Mutations in a helical minibinder against an Erwiniaceae ankyrin repeat protein

Target, an ankyrin repeat domain-containing protein from Erwiniaceae (possibly a single domain of it): MNTQATSKIEDYKYKRFTSFDAVDDDIFVFNRENMTPLFFNADDAVLAKKHIKAGLSVHHKDVYERTPLFYSKDVKSQVLIKSGADVNACDKYGRTPLFYALKNDDFATIYTLLLNRADLDIISDLLEDELNERALSIKYDIEDEIL

Starting binder, 63 residues: MEKILKELKTELEKIREDKKIIKEAMKDNKDDPKVLKELKELEEFYDENEAIYLVVLDHLENQ

Structure prediction before any mutation:
């Protein structure tokens, strides 16, 4: 393969995708908010896979009673869910990951959560009517496509 | 709405670029079962994420 045709960005990503060695032993730490390393790097699914394989829990709760799923997006959210994350976990305010995805207009995460049976009824009283209608519209679109 | 669609299309392009790199790495690592297994699992997640972005774009463009 001619390496001159490969961009430095693609070379960096290639190494990232092929380096699956275990992370350092110091990954069993947490910060002042009681967050493990699994809480950070919202869209880094490869790092999340490494952390979970090394034993970090998808169920660990920070000081807000939030799990890593609350802070994730894109492929990382899918990795966490496949690894057993509770899509309906509630933080100390009674909000789920779906609540924050709706507030942030994160459509890809909204779809991911609803595809994985996120329960809108838990948070429907916490949301404006417009956001509830949006979530219902997406939910019905998903139901039509799946079944 | 045009900004949201542009951002989603940009993210879709990034997903597709990463899938290309993953597929190339799978070819290069055919003889390493542990690396190949990890790459196949990762490809499945990227395939699912790509499908989600396509559904989201279709939903938003056809409203």

The binder lies across a largely helical surface of the target. Its first helix meets target K13, Y14 and F17. Its second runs from target F20, K49 and K53, past V75, Q78 and V79, to F107, Y111 and D141. All structures and binding effects described here come from computation, and none is measured. Each variant is compared with the reference, the best design up to that point, which is initially the starting binder.

Variant 1 carries L39A, in the second helix, where the leucine rests against target F17 and F20. Predicted binding is much weaker, and the mutation is dropped. The variant cannot be placed reliably on the target. Alanine is probably too small to fill the space beside the two aromatic rings.

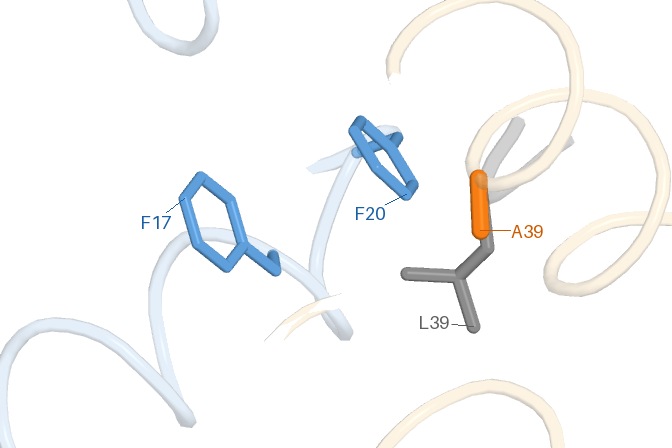
Binder L39A with target F17 and F20, showing the old side chain in gray, the new one in orange and target residues in blue. Only one of the repeated predictions is pictured each time, with dashes for its possible hydrogen bonds; the text follows the consensus of the predictions, so the two can differ.

Variant 2 combines D18R and E41D. In the first helix, D18 forms a salt bridge with target K13 and touches F17; in the second, E41 pairs with target K49. Predicted affinity is far lower, and no dependable binding mode emerges. Arginine may be repelled by the lysine, and aspartate may fall short of K49, but the two effects cannot be separated.

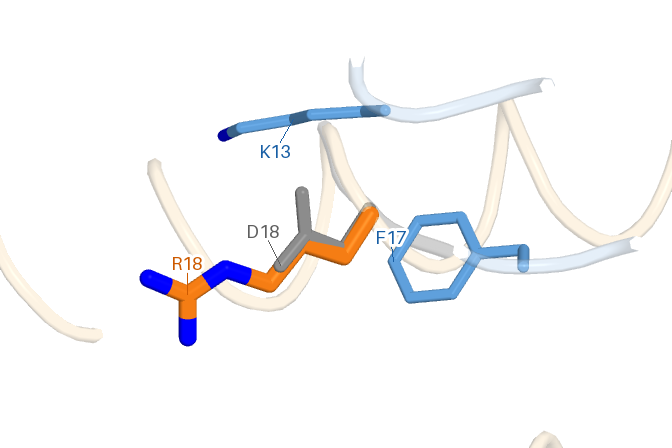
Binder D18R with target K13 and F17, the variant superimposed on the earlier design's pose.

In variant 3, E48G removes a second-helix side chain that lies against target Q78. The result is much weaker predicted binding, with the binder's placement uncertain. Glycine's flexibility tends to destabilize helices, which may matter more here than the lost contact.

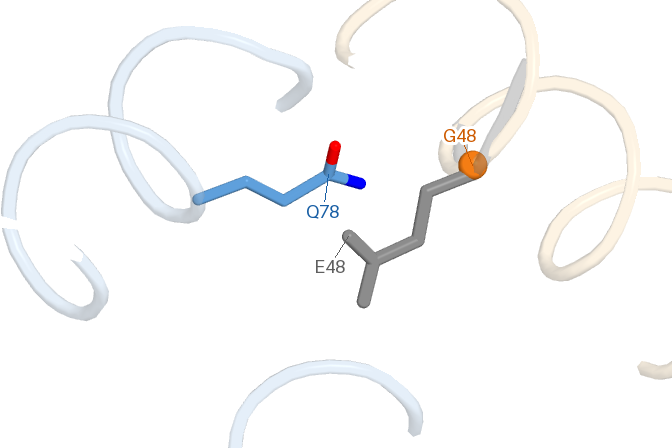
Binder E48G with target Q78, the variant overlaid on the earlier design's pose.

Variant 4 makes two second-helix mutations, V35D and F45I. V35 only grazes target T18 and F20, while F45 covers target V75, Q78, V79 and K82. Predicted affinity is much higher, and this variant becomes the reference. D35 contacts target F20 and hydrogen-bonds to the backbone of S19 and F20, plausibly anchoring that loop. I45 covers the same patch as the phenylalanine. Elsewhere, binder D18 switches its salt bridge to target R16, and binder E17 takes over K13. This comparison does not divide the gain between the two mutations.

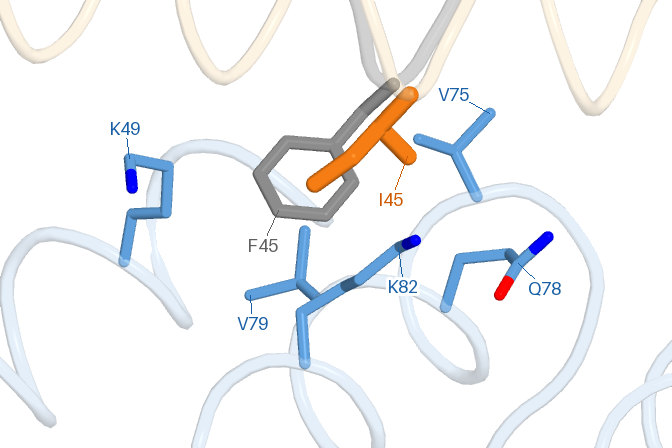
Binder F45I with target K49, V75, Q78, V79 and K82.

Variant 5 pairs D18I with D35E, altering the partner of target R16 and the residue bonded to the target's S19–F20 backbone. Binding is predicted to be far weaker. Neither new side chain holds a consistent contact, and binder E17 loses its bridge to K13. Isoleucine cannot form a salt bridge, and glutamate may be too long for the loop geometry; either could contribute.

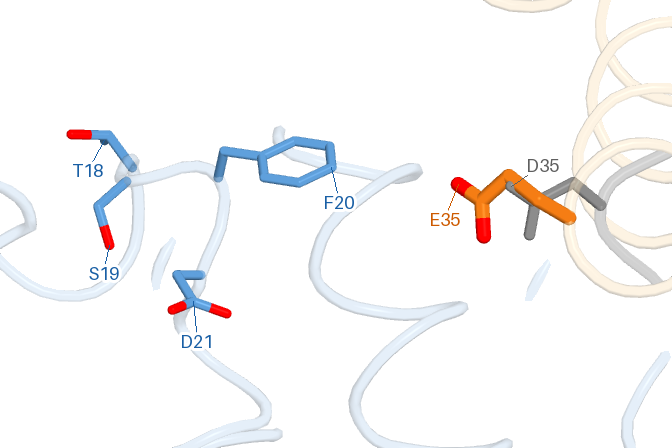
Binder D35E with target T18, S19, F20 and D21.

E38D, in variant 6, shortens a second-helix residue that touches target F20 and forms salt bridges with K49 and K53. Predicted affinity is essentially unchanged, so the reference keeps E38. Aspartate makes the same contacts, presumably because the flexible lysines can reach either acid.

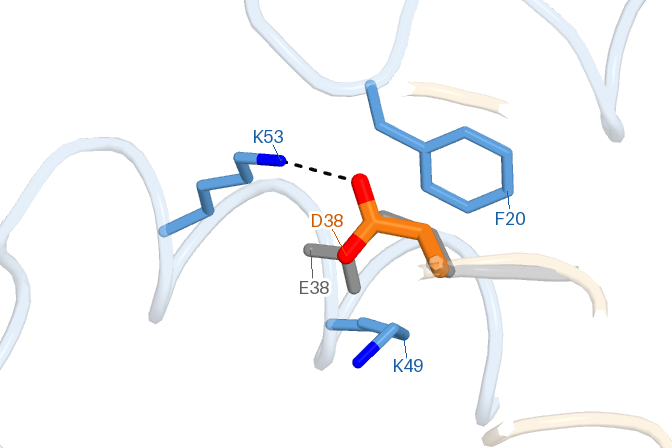
Binder E38D with target F20, K49 and K53.

Variant 7 introduces E17W, at the first-helix partner of target K13, and L39I, beside target F17 and F20. Predicted binding is weaker. Tryptophan only brushes K13, and isoleucine retains F20 but loses F17. The missing salt bridge, a poorer fit of the β-branched side chain, or both may be responsible.

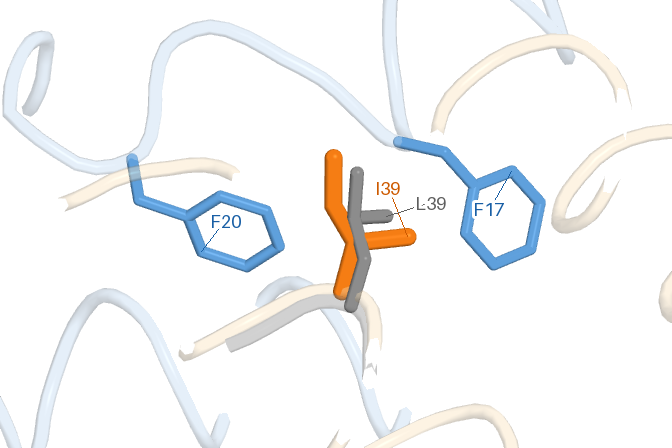
Binder L39I with target F17 and F20.

Variant 8 carries E11Y and L42M. In the first helix, E11 sits near the like-charged target D74; in the second, L42 nestles against target F20, V46 and K49. The pair gives a far lower predicted affinity. Y11 reaches target A108, and M42 leaves F20 while adding A45 and V79. Binder E17 and D18 lose their salt bridges, and D35 loses its bond to target S19. The new side chains may shift the binder enough to outweigh any relief of charge repulsion.

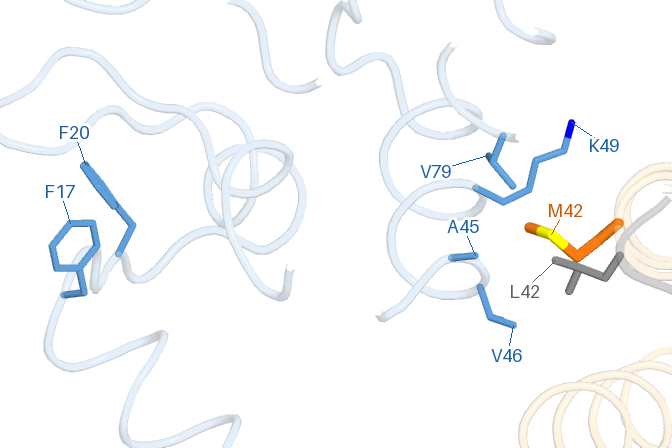
Binder L42M with target F17, F20, A45, V46, K49 and V79.

Variant 9 changes the first helix with E24V and N29K. E24 lies against target K8, and N29 makes only marginal contact with target Y14. Predicted affinity is lower. V24 has no lasting partner, and K29 touches target T18. Binder D35 loses its backbone hydrogen bonds and approaches the negatively charged target D21, so the cost may arise indirectly at this loop.

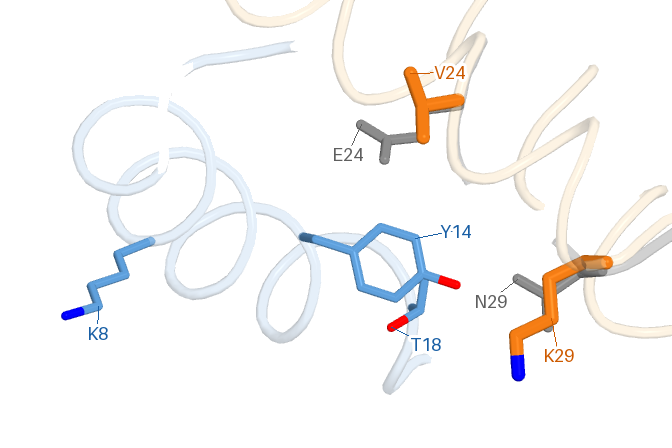
Binder E24V and N29K with target K8, Y14 and T18.

In variant 10, I52T replaces a second-helix residue seated among target A108, Y111, T112 and L115. Weaker binding is predicted. Threonine keeps only L115, and binder V55 and V56 lose contact with target Y111 and F107, respectively. A smaller, more polar side chain seems to fill this largely hydrophobic patch poorly.

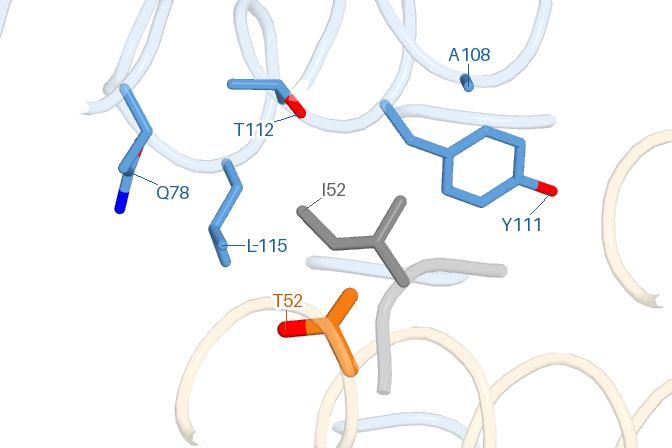
Binder I52T with target Q78, A108, Y111, T112 and L115.

Variant 11 combines K34R, at a loop residue that skims target D21, with E41K, at a salt-bridge partner of target K49. Predicted binding is far weaker, and the modelled complex is too uncertain to read contacts from. Placing lysine opposite lysine is the likelier cause, since K34R preserves charge, but neither mutation is tested alone.

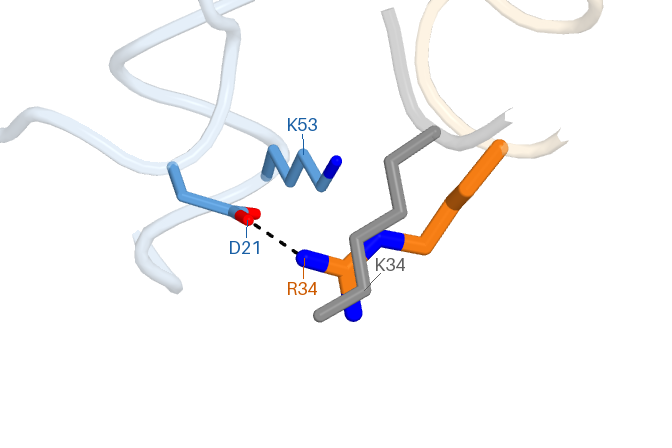
Binder K34R with target D21 and K53.

Variant 12, D35A, removes the carboxylate that bonds to the backbone of target S19 and F20. Predicted affinity is lower. Alanine cannot make these bonds and scarcely reaches F20. As a single mutation, this supports a contribution from D35 in variant 4, while leaving that of I45 unresolved.

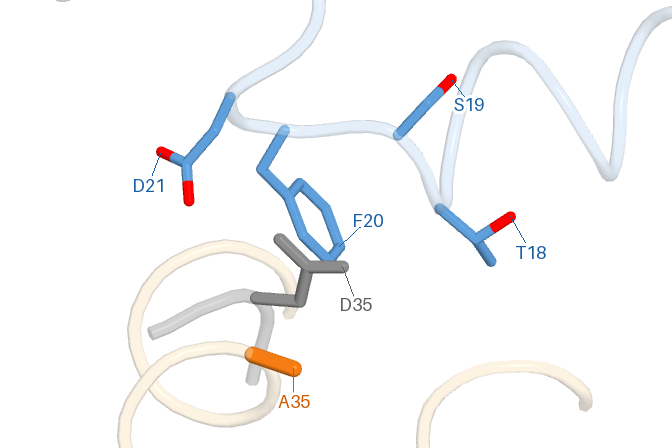
Binder D35A with target T18, S19, F20 and D21.

Variant 13 carries H59F near the end of the second helix, where histidine hydrogen-bonds to target D141. Predicted binding is stronger, and F59 is carried into the new reference. The phenyl ring lies against target Y111, S137, I138 and D141. This broader, partly hydrophobic contact apparently outweighs the lost hydrogen bond.

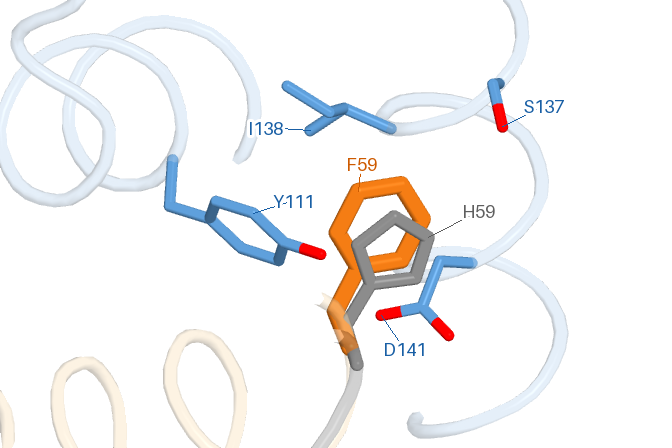
Binder H59F with target Y111, S137, I138 and D141.

L5I, in variant 14, alters a first-helix residue with no persistent target contact. Predicted affinity stays about the same, and L5 is retained. Isoleucine also stays clear of the target, consistent with a conservative exchange outside the interface.

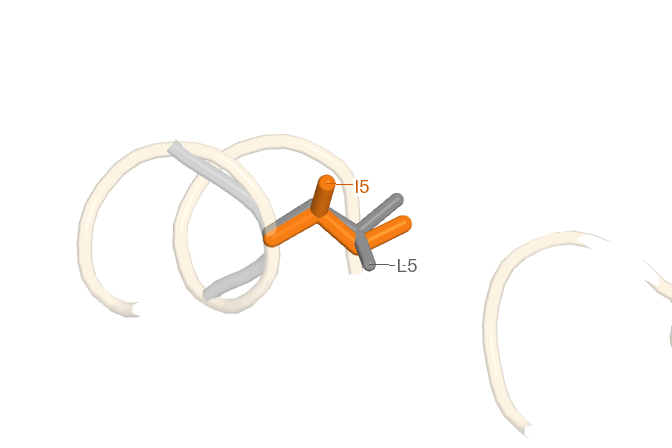
Binder L5I, with no target residue near enough to be drawn.

Variant 15 places D35Y at the aspartate bonded to the target's S19–F20 backbone. The model predicts weaker binding. Tyrosine touches F20 without making those bonds, and binder E38 loses its salt bridge to target K49. Together with the alanine and glutamate variants, this suggests that the loop favors a short hydrogen-bond acceptor, for which bulk is no substitute.

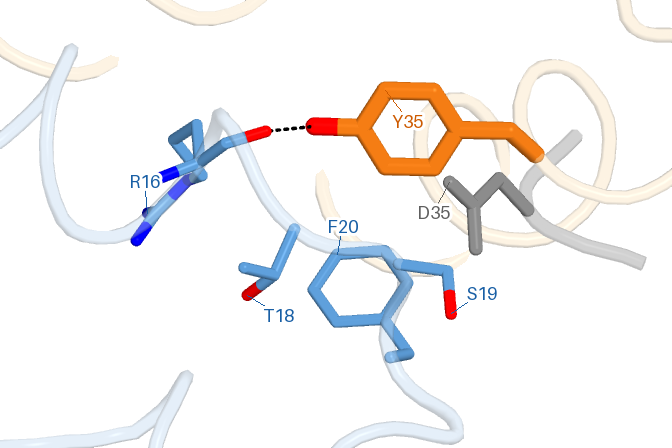
Binder D35Y with target R16, T18, S19 and F20.

Variant 16 introduces Y53H in the second helix, where tyrosine hydrogen-bonds to target D74 and touches A108. Predicted affinity is higher, and the variant becomes the reference. Histidine preserves both interactions and also rests against D74, although binder I52 loses contact with A108. The smaller ring may fit more snugly, but these modest changes do not fully explain the gain.

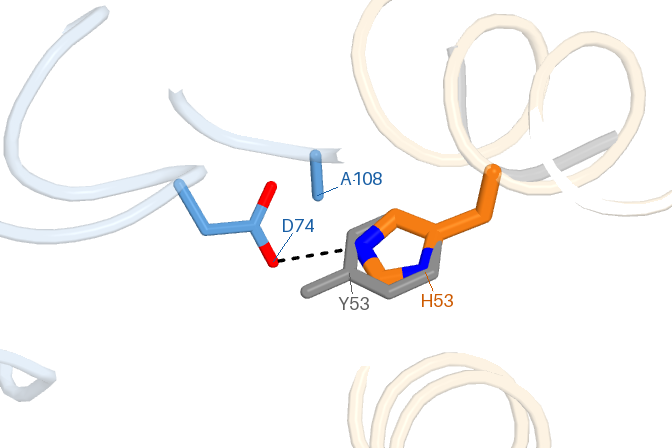
Binder Y53H with target D74 and A108.

The best design is variant 16, which carries V35D, F45I, Y53H and H59F. Its interface is modelled with confidence, and its predicted binding is much stronger than that of the starting binder.

Final binder: MEKILKELKTELEKIREDKKIIKEAMKDNKDDPKDLKELKELEEIYDENEAIHLVVLDFLENQ

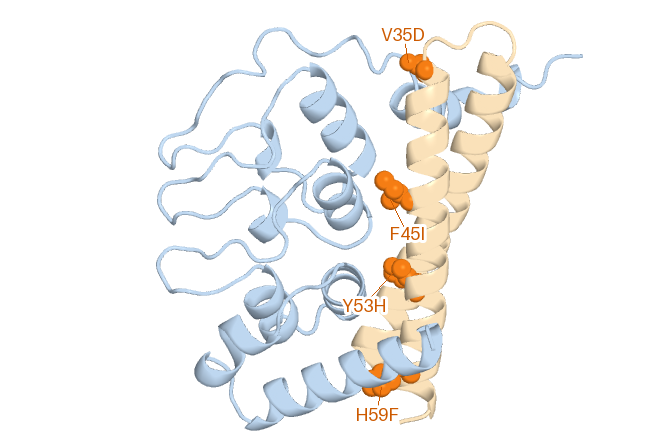
The final complex, with the target in pale blue, the binder in pale orange and side chains that differ from the start as orange spheres.

The predictions favor a binder with hydrophobic side chains along its second helix: leucine at 39 against target F17 and F20, isoleucine at 52 against Y111, T112 and L115, and phenylalanine at 59 against Y111 and I138. Binder L42 and I45 fill the surface between these patches, though neither is tested alone. The favored polar contacts are aspartate at 35 for the target's S19–F20 backbone and histidine at 53 for target D74. Either acid serves at binder position 38, facing target K49 and K53. Evidence from paired mutations also favors keeping binder E17, D18 and E41 opposite target K13, R16 and K49.

The predictions disfavor smaller side chains at binder positions 39 and 52, glycine within the helix at 48, and replacement of the aspartate at 35. With less certainty, they also argue against positive charge at 18 or 41, where the binder faces the target's lysines and arginine.